Researcher: The target is an IS3/IS911 family transposase protein from Alphaproteobacteria: MGKANFTEDFKRDAVVQITERGYPVAEVAARLGISKYSLYEWRKRYGKPAAVARDDDQAAEVRRLKRELQRVTEERDILKKAAAYFAKDAK

The starting antibody Fv, numbered sequentially along each chain, is: VH: EVQLVQSGAEVKKPGSSVKVSCKASGGTSNNYEVSWVRQAPGQGLEWMGGIGILDGATNYAQKFQGRVTITADESTSTAYMELSSLRSEDTAVYYCARLEIFGPYYYSSWGQGTLVTVSS VL: NFMLTQPHSVSESPGKTVTISCTRSSGSIGEYLLYWYQQRPGSAPTTVIYRYDERPSGVPDRFSGSIDSSSNSASLTISGLKTEDEADYYCQSDDDVAEPDVFGGGTKLTVL

Structure prediction before any mutation:
Amino acid sequence: MGKANFTEDFKRDAVVQITERGYPVAEVAARLGISKYSLYEWRKRYGKPAAVARDDDQAAEVRRLKRELQRVTEERDILKKAAAYFAKDAK
Amino acid sequence: EVQLVQSGAEVKKPGSSVKVSCKASGGTSNNYEVSWVRQAPGQGLEWMGGIGILDGATNYAQKFQGRVTITADESTSTAYMELSSLRSEDTAVYYCARLEIFGPYYYSSWGQGTLVTVSS
Amino acid sequence: NFMLTQPHSVSESPGKTVTISCTRSSGSIGEYLLYWYQQRPGSAPTTVIYRYDERPSGVPDRFSGSIDSSSNSASLTISGLKTEDEADYYCQSDDDVAEPDVFGGGTKLTVL
């Protein structure tokens, strides 16, 4: 088994999960099967400049809620596609 | 289950380097992380750094930046941690820990620990 | 950087329940994954809780984890204490900015 070789587009999409969608790096790592150390490197290369660190609990709560909304929306969209597929096969 | 076996205890002089090995057996996955964590006598756990096996990406704790190098040889299922410019406060037990990326995502295996003693 | 603060020691009798706290100094406790490790004397650590409240296979269900956003802390709760639970316990979490793995100072649990 050789060393993994990820496309540039895949790396950029992975970084979007962190920088745009606000998921913790370790969570993205587990979901995508990518080490968190790779994601740290890719964030440096493809990410936007780091924002000033925040100590605001409200900002953190907003980020958490956005992630949950995104997750639920993605699940809803997957279920909508599955329902449309099964409706075409019904009867 | 994966078992991690580390190299044996070492006694080192100040200013020298040590390289500890961590060999895995029983694993079926080749997509994992290895972290190195040390524990000075009577003290708590301290993360030093880690490596992702698939692409060799590393990250080091700021305290050890410039002194620690973590590598892996997948052909032998062995990870290594080298700490240079040793001082007496580097006397500790050094552990490796392995995290399977595909799975519940926690350190499921720990090595037995390697005592490194730094004395003059 | 951030710190995880734990009580230095706790003690309780067999059969009772103990709770060990872990307070995060900056950043929200719920934004970064949090783990608990058990270390018996002379042994390597083992994972007893991951992802705030999940148990690895083989860890008894009397070990449970939780978080509390209002105090920015996590808790490890061990019910039905047994003498073999006497160990050091560490929480651990990430810092996506500086250091990915930060451990708490550890808590020595004595079962009297």
């Amino acid at each position: 088994m050789g060393k993994a070789n990820f496309t540039e587009d895949f790396k950029r999409d992975a970084v979007v999960q962190i920088t745009e969608r606000g998921y913790p790096v370790a969570e993205v790592a587990a979901r995508l099967g990518i080490s968190k150390y790779s994601l740290y490197e890719w964030r440096k290369r493809y990410g936007k400049p780091a924002a000033v660190a925040r100590d605001d609990d409200q900002a953190a709560e907003v980020r958490r809620l956005k992630r949950e909304l995104q997750r639920v929306t993605e699940e809803r969209d997957i279920l909508k596609k599955a329902a449309a597929y099964f409706a075409k096969d019904a009867k | 289950e994966v078992q991690l076996v580390q190299s044996g205890a070492e006694v080192k002089k100040p200013g020298s380097s040590v390289k500890v090995s961590c060999k895995a057996s029983g694993g079926t996955s080749n997509n994992y992380e290895v972290s190195w964590v040390r524990q000075a006598p009577g003290q708590g756990l301290e993360w030093m750094g880690g490596i992702g096996i698939l692409d060799g990406a590393t990250n080091y704790a700021q305290k050890f930046q410039g002194r620690v190098t973590i590598t892996a040889d997948e052909s032998t299922s062995t990870a290594y941690m080298e700490l240079s410019s040793l001082r007496s406060e580097d006397t500790a037990v050094y552990y490796c820990a392995r995290l399977e990326i595909f799975g519940p995502y926690y350190y499921s295996s720990w090595g037995q620990g390697t005592l490194v003693t730094v004395s003059s | 950087n951030f710190m995880l603060t734990q009580p230095h020691s706790v003690s309780e009798s067999p059969g009772k329940t103990v709770t060990i706290s872990c307070t995060r100094s900056s950043g929200s406790i719920g934004e970064y994954l949090l783990y608990w490790y058990q270390q018996r004397p002379g042994s390597a650590p083992t994972t007893v809780i991951y992802r705030y409240d999940e148990r690895p296979s083989g860890v008894p269900d009397r070990f449970s984890g939780s978080i509390d956003s209002s105090s920015n802390s996590a808790s490890l709760t061990i019910s039905g204490l047994k003498t073999e639970d006497e160990a050091d316990y560490y929480c651990q979490s990430d810092d996506d900015v500086a250091e990915p793995d930060v451990f708490g100072g550890g808590t020595k649990l004595t079962v009297l």

Modeller: Every structure and binding effect here, however plausible, is computed rather than measured.

Researcher: VH Glu33 lies against target Ser35, Lys36 and Tyr37 and hydrogen-bonds to the Lys36 backbone. Would VH p.Glu33Trp hurt the binder's grip?

Modeller: Yes, it is predicted to weaken binding. No reliable pose emerges, but a bulky indole probably cannot reproduce glutamate's polar fit.

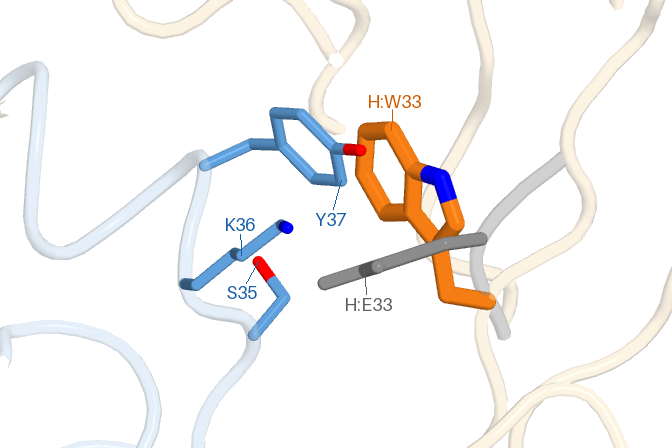
VH p.Glu33Trp beside target Ser35, Lys36 and Tyr37, with the old side chain gray, the new one orange and target residues blue. The close-ups each come from a single predicted structure, whose polar contacts are dashed; the description keeps to bonds found in a majority of the models.

Researcher: VL Glu31 forms salt bridges with target Arg63 and Arg67. Does VL p.Glu31Asp do anything to binding at all?

Modeller: Not really, it is predicted to be neutral. Aspartate keeps the charge, though the pose is too uncertain to say whether the bridges survive.

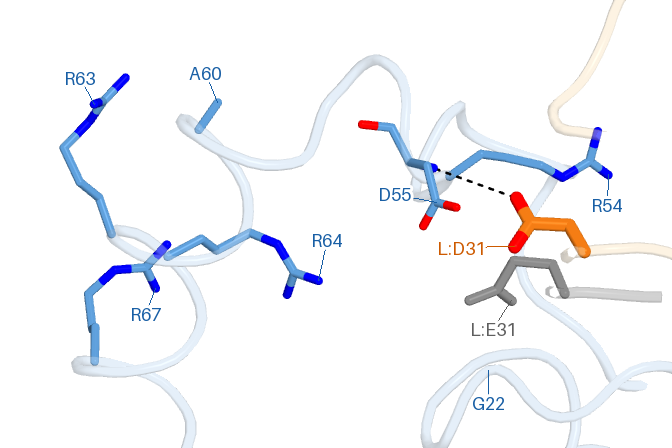
VL p.Glu31Asp with target residues including Gly22, Arg63 and Arg67.

Researcher: VH Gly52 grazes target Ser35 and Tyr37. Is VH p.Gly52Thr an upgrade?

Modeller: No, a predicted downgrade. There is no dependable pose, but a branched side chain may crowd this close approach.

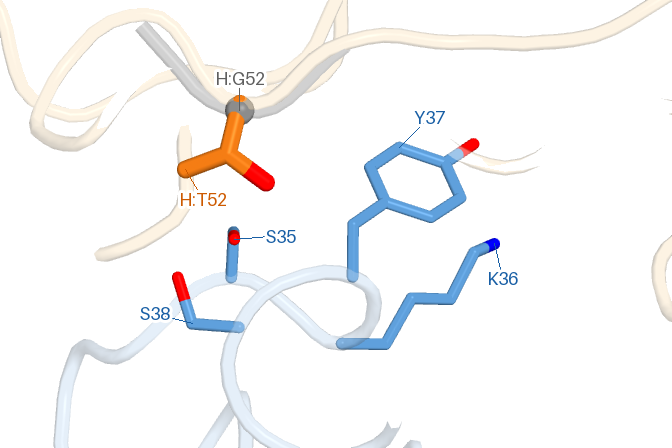
VH p.Gly52Thr laid onto the earlier pose, with target Ser35 through Ser38.

Researcher: VL Glu31 still pairs with those arginines, and VL Leu33 touches target Ala26. Is VL p.Glu31Arg + VL p.Leu33Phe worth synthesizing for tighter binding?

Modeller: Yes, likely worth it: predicted binding improves, and this candidate becomes the parent sequence. VL Arg31 hydrogen-bonds to the target Gly22 backbone and rests on Pro24, while VL Phe33 covers target Ala26 and Glu27. VL Tyr32 and Asp96 also meet target Pro24, and VH Glu33 gains a hydrogen bond to target Ser35. A long donor and a broader ring plausibly suit this patch, but neither swap can take the credit alone.

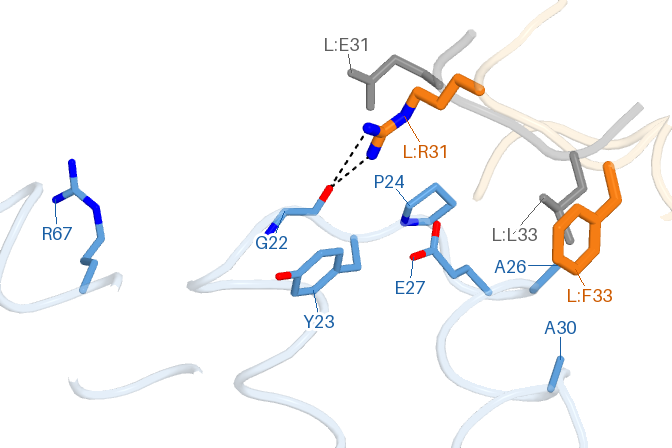
VL p.Glu31Arg + VL p.Leu33Phe with target Gly22, Pro24, Ala26, Glu27 and Arg67.

Researcher: VH Gly50 just brushes target Tyr37. Is VH p.Gly50Asp worse at binding than the parent sequence?

Modeller: Yes, far worse in the prediction, with no trustworthy pose. Aspartate probably forces bulk and charge into the space beside that ring.

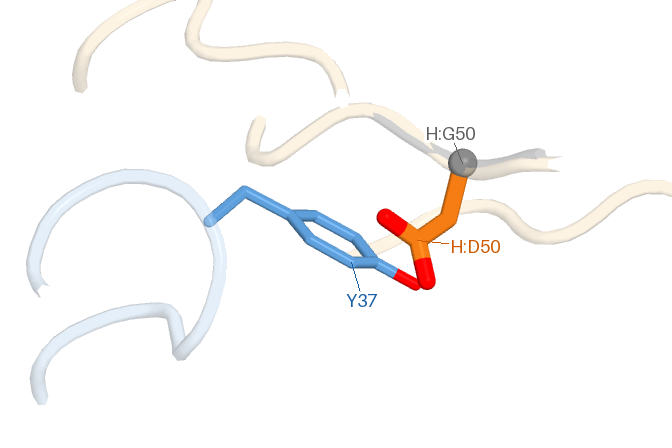
VH p.Gly50Asp laid onto the earlier pose, beside target Tyr37.

Researcher: VH Tyr105 lies on target Ala29 and Ala30, and VL Arg31 engages target Gly22 and Pro24. Would VH p.Tyr105Gln + VL p.Arg31Phe loosen the grip?

Modeller: Yes, binding is expected to weaken. The pose shifts, with VH Gln105 keeping only target Ala30 and VL Phe31 only target Pro24. VH Glu33 loses its bond to target Ser35, VL Tyr32 leaves target Pro24, and a salt bridge from VL Asp94 to target Lys36 breaks. Losing either the tyrosine ring or the arginine's hydrogen bond could be responsible.

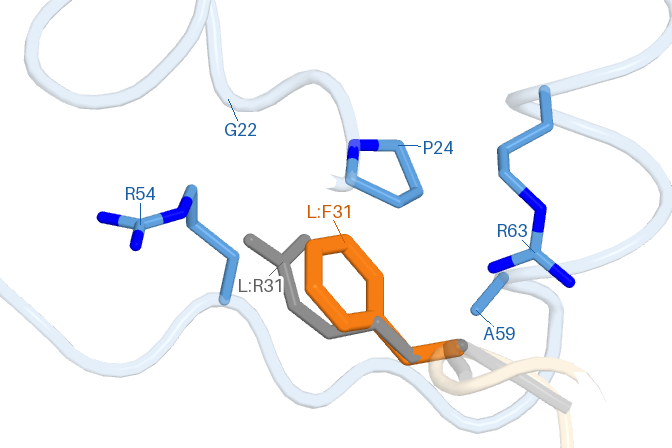
VL p.Arg31Phe with target Gly22 and Pro24, the old binder laid onto the new pose.

Researcher: VH Thr58 scarcely reaches target Tyr37. Does VH p.Thr58Met affect binding at all?

Modeller: Not really, the computed effect is neutral. Methionine makes the same glancing contact, so its extra length seems to go unused.

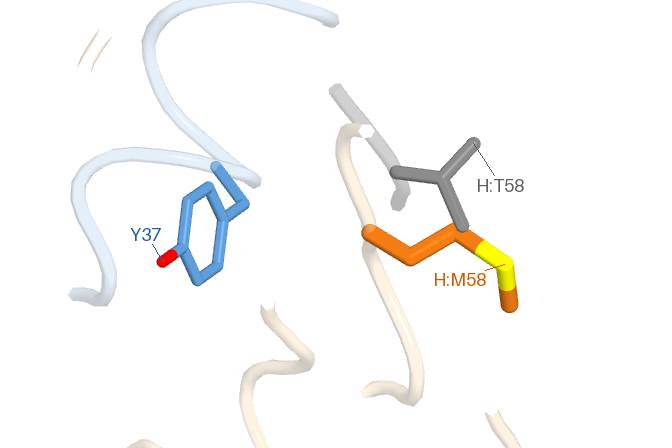
VH p.Thr58Met beside target Tyr37.

Researcher: With VH Tyr105 resting on target Ala29 and Ala30, is VH p.Tyr105Phe an upgrade?

Modeller: No, more of a predicted sidegrade, so tyrosine stays. Phenylalanine covers both alanines, suggesting that the hydroxyl is dispensable.

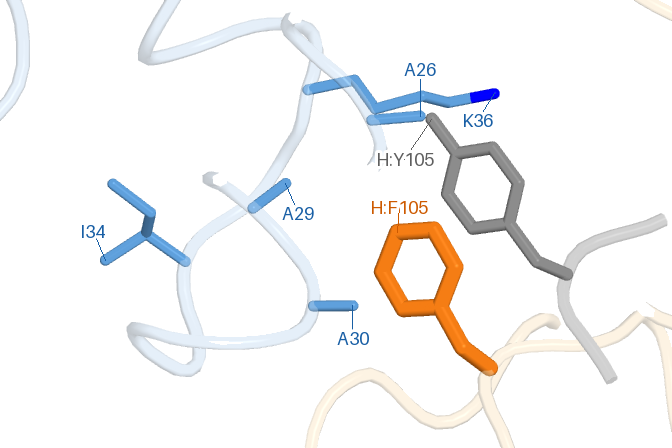
VH p.Tyr105Phe with target Ala26, Ala29, Ala30, Ile34 and Lys36.

Researcher: VL Asp96 touches target Pro24 and Val25, hydrogen-bonds to the Val25 backbone, and bonds through its own backbone to target Arg43. Is VL p.Asp96Val worth making?

Modeller: No, it is predicted to bind worse. In a shifted pose, valine meets target Ile18 and Val25 but makes neither hydrogen bond. VL Arg31 switches from the target's Gly22 backbone to that of Ile18, and VL Phe33 gains target Pro24. VH Glu33 loses its bond to target Ser35, and VH Leu54 its packing against target Ala4. The aspartate probably helps hold the binder in register.

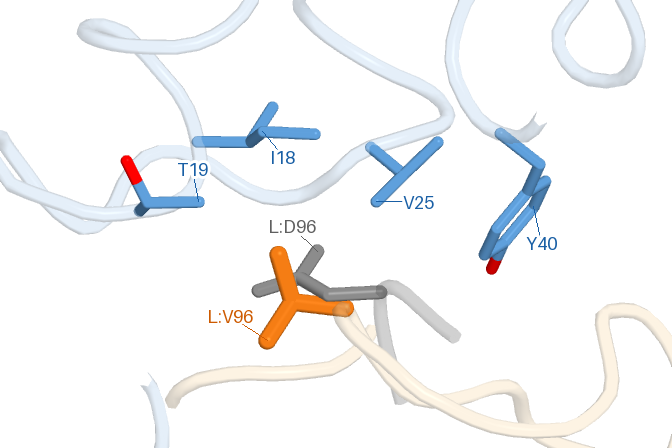
VL p.Asp96Val with target Ile18, Thr19, Val25 and Tyr40, the old binder laid onto the new pose.

Researcher: VL Pro100 sits against target Tyr40. Does VL p.Pro100Phe bind worse than the parent sequence?

Modeller: No, it is predicted to bind better, and it becomes the parent sequence. The contacts don't explain why: phenylalanine finds no consistent target partner, and VL Tyr32 and Asp96 lose touch with target Pro24. Replacing proline may let CDR-L3 settle differently.

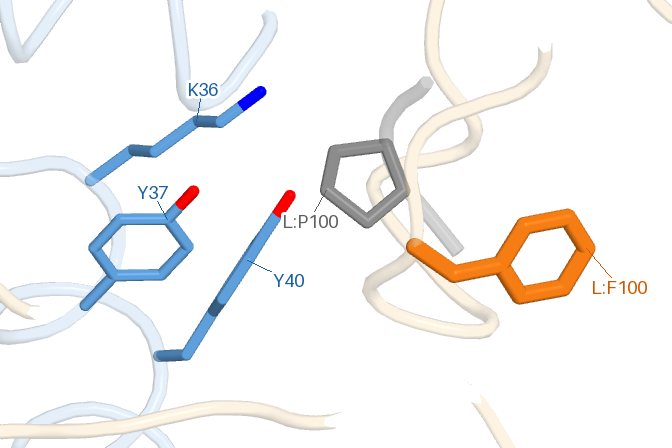
VL p.Pro100Phe with target Lys36, Tyr37 and Tyr40.

Researcher: VH Glu33 now hydrogen-bonds to target Ser35 and the Lys36 backbone, and lies against Ser35 and Tyr37. Would VH p.Glu33Gln hurt the grip?

Modeller: Yes, modelled binding weakens. Glutamine retains only the target Tyr37 contact, although VH Glu74 newly touches target Met1. Since the size hardly changes, the carboxylate's ability to accept both hydrogen bonds probably matters.

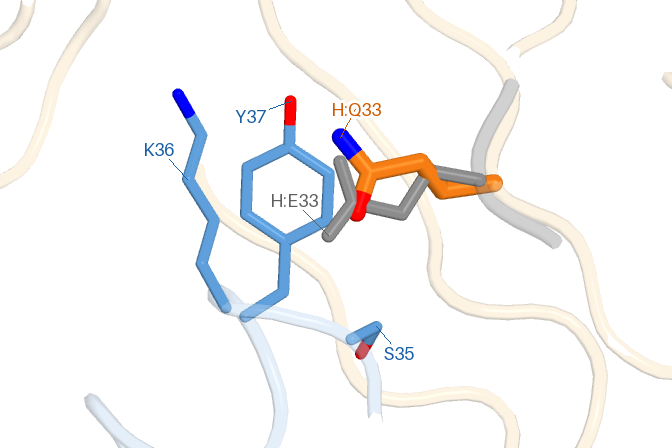
VH p.Glu33Gln with target Ser35, Lys36 and Tyr37.

Researcher: VH Phe102 leans on target Gly33. Does VH p.Phe102Met do anything to binding?

Modeller: Not really, it is modelled as neutral. Methionine covers the same glycine, so an aromatic ring appears optional here.

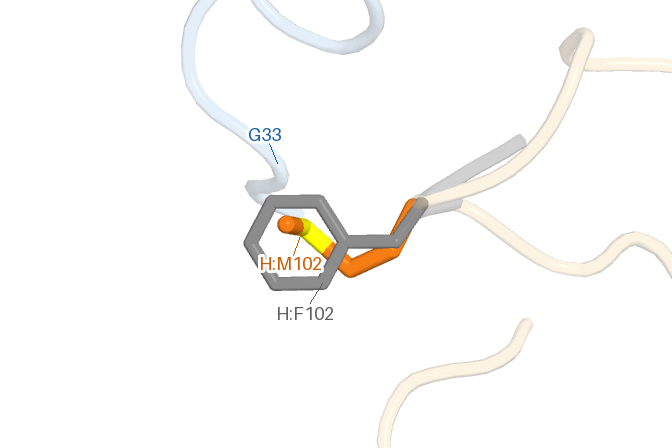
VH p.Phe102Met beside target Gly33, the old binder laid onto the new pose.

Researcher: VL Arg31 bonds to the target Gly22 backbone and lies along Pro24. Is VL p.Arg31Ser an upgrade?

Modeller: No, a computed downgrade. Serine loses the hydrogen bond and only skims target Pro24, probably because it is too short to span the gap from CDR-L1.

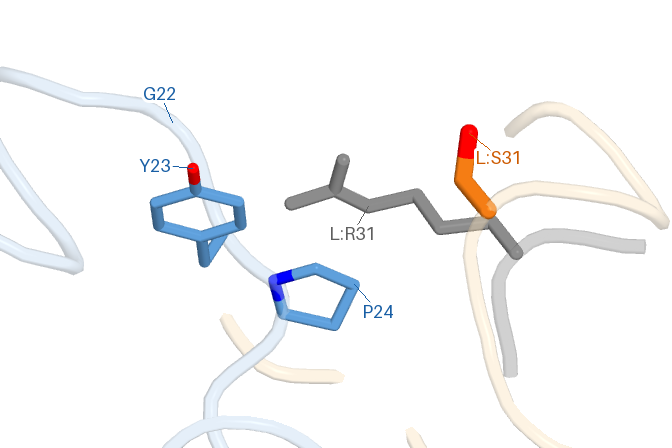
VL p.Arg31Ser with target Gly22, Tyr23 and Pro24.

Researcher: VH Tyr105 currently spans target Ala26, Ala29 and Ala30. Is VH p.Tyr105Ile worth synthesizing for a tighter hold?

Modeller: No, it is expected to bind worse. Isoleucine keeps just a faint contact with target Ala30. Given that phenylalanine is tolerated, this alanine-rich helix face seems to prefer a broad ring, with hydrophobicity alone falling short.

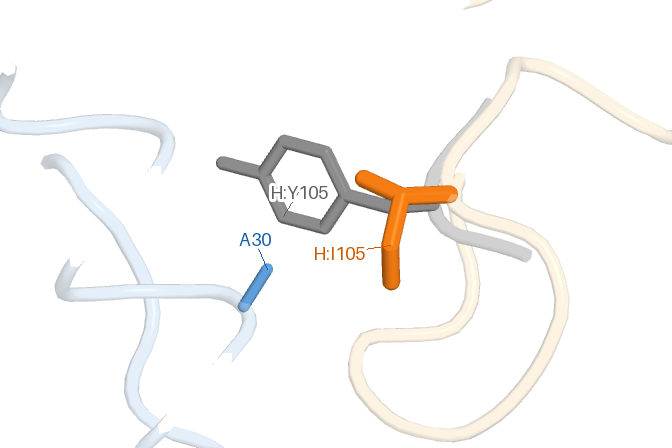
VH p.Tyr105Ile beside target Ala30, the old binder laid onto the new pose.

Researcher: VH Ala57 contacts target Tyr37. Is VH p.Ala57Leu worse at binding than the parent sequence?

Modeller: No, it is predicted to be equivalent, and alanine stays. Leucine adds target Glu41, but VH Ser35 and Trp47 lose their contacts with target Tyr37, and VH Glu33 its bond to target Ser35. The gain and losses may cancel.

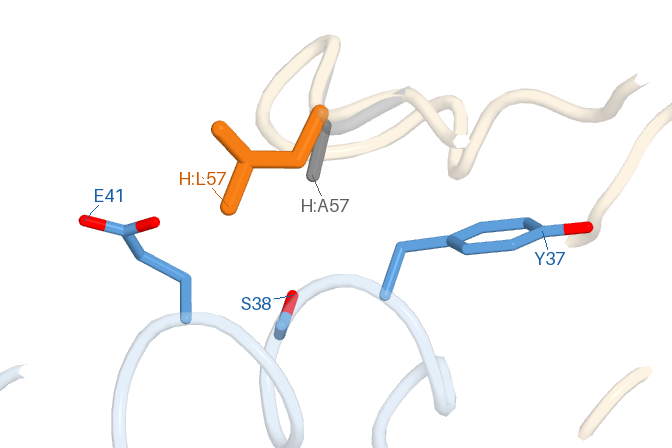
VH p.Ala57Leu with target Tyr37, Ser38 and Glu41, the old binder laid onto the new pose.

Researcher: VL Asp101 forms a salt bridge with target Lys36. Would VL p.Asp101Tyr hurt the grip?

Modeller: Yes, predicted binding falls sharply. The new tyrosine and VH Tyr105 both lie against target Lys36, but covering the lysine is apparently a poor substitute for balancing its charge.

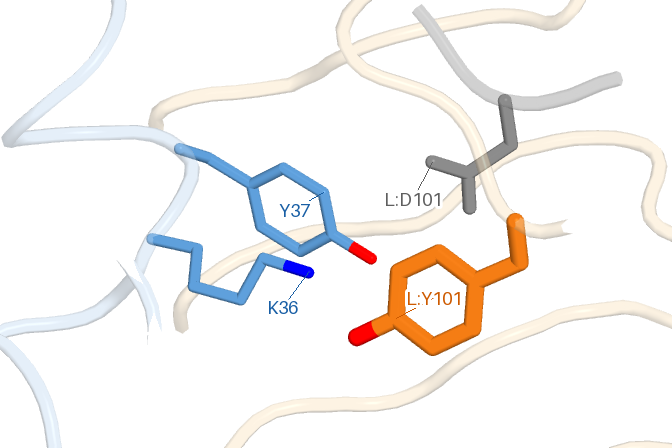
VL p.Asp101Tyr with target Lys36 and Tyr37.

Researcher: VL Asp96 bonds to target Val25 and Arg43 and touches Tyr40, while VL Asp101 pairs with target Lys36. Does VL p.Asp96Lys + VL p.Asp101Asn change binding at all?

Modeller: Yes, it is predicted to weaken it greatly. VL Lys96 has no stable target contact, VL Asn101 offers target Lys36 only an uncharged hydrogen bond, and VH Glu33 loses its bond to target Ser35. The swaps cannot be separated, but making CDR-L3 less acidic probably suits this basic patch poorly.

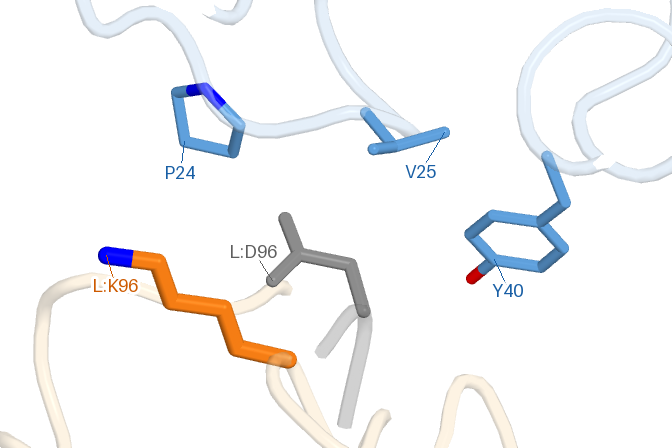
VL p.Asp96Lys with target Pro24, Val25 and Tyr40.

Researcher: VH Ile101 nestles against target Gly33, Ile34 and Ser35. Is VH p.Ile101Leu an upgrade?

Modeller: Yes, a predicted upgrade, and it becomes the parent sequence. Leucine touches the same residues, so the contacts alone don't explain the gain. Moving the branch point outward may fit CDR-H3 more comfortably against this target loop.

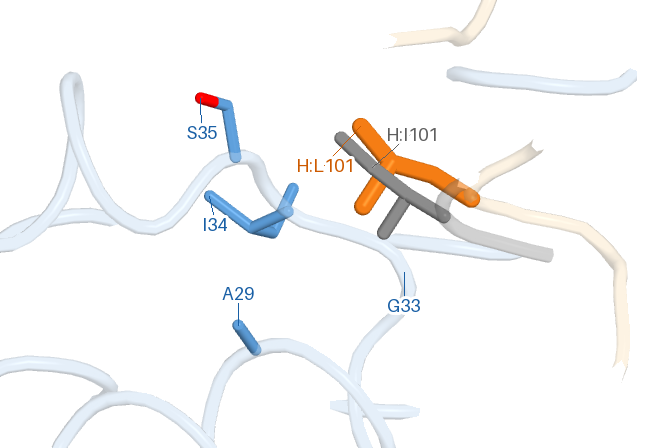
VH p.Ile101Leu with target Ala29, Gly33, Ile34 and Ser35.

Researcher: Which candidate comes out best overall?

Modeller: The one carrying VH p.Ile101Leu + VL p.Glu31Arg + VL p.Leu33Phe + VL p.Pro100Phe. It is predicted to bind far better than the start, with moderate confidence in its modelled interface. Its sequence is: VH: EVQLVQSGAEVKKPGSSVKVSCKASGGTSNNYEVSWVRQAPGQGLEWMGGIGILDGATNYAQKFQGRVTITADESTSTAYMELSSLRSEDTAVYYCARLELFGPYYYSSWGQGTLVTVSS VL: NFMLTQPHSVSESPGKTVTISCTRSSGSIGRYFLYWYQQRPGSAPTTVIYRYDERPSGVPDRFSGSIDSSSNSASLTISGLKTEDEADYYCQSDDDVAEFDVFGGGTKLTVL

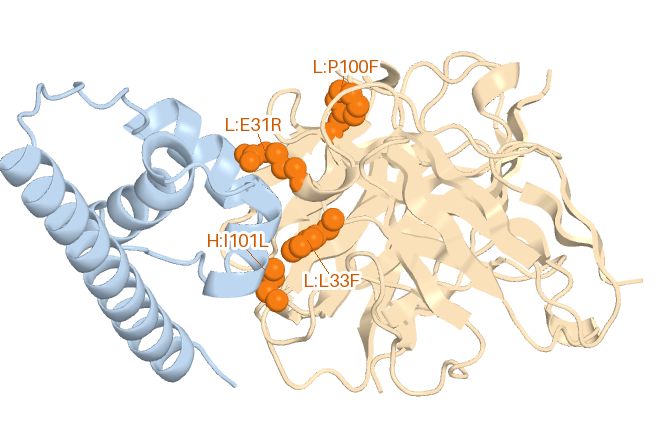
The whole final complex, with the target pale blue, the binder pale orange and side chains that differ from the start as orange spheres.

Researcher: What does this target want from a binder?

Modeller: The predictions favor an acidic CDR-L3. VL Asp94 and Asp101 pair with target Lys36, VL Glu99 pairs with target Arg43 and Lys44, and VL Asp96 holds the target Val25 backbone. They also favor glutamate at VH 33, bonding to target Ser35 and the Lys36 backbone. Target Tyr37 sits among VH Glu33, Ser35, Trp47, Ala57 and Asn59, with glycine preferred nearby at VH 50 and 52.

Elsewhere, they favor an aromatic ring at VH 105 over the target's alanines, leucine at VH 101, and arginine at VL 31 reaching target Gly22, accompanied by phenylalanine at VL 33. Phenylalanine is also preferred at VL 100, for unclear reasons, while VH 57, 58 and 102 tolerate the swaps tried without benefit. The predictions argue against crowding target Tyr37, shortening VL 31, dropping the ring at VH 105, or removing the carboxylates at VH 33, VL 96 and especially VL 101.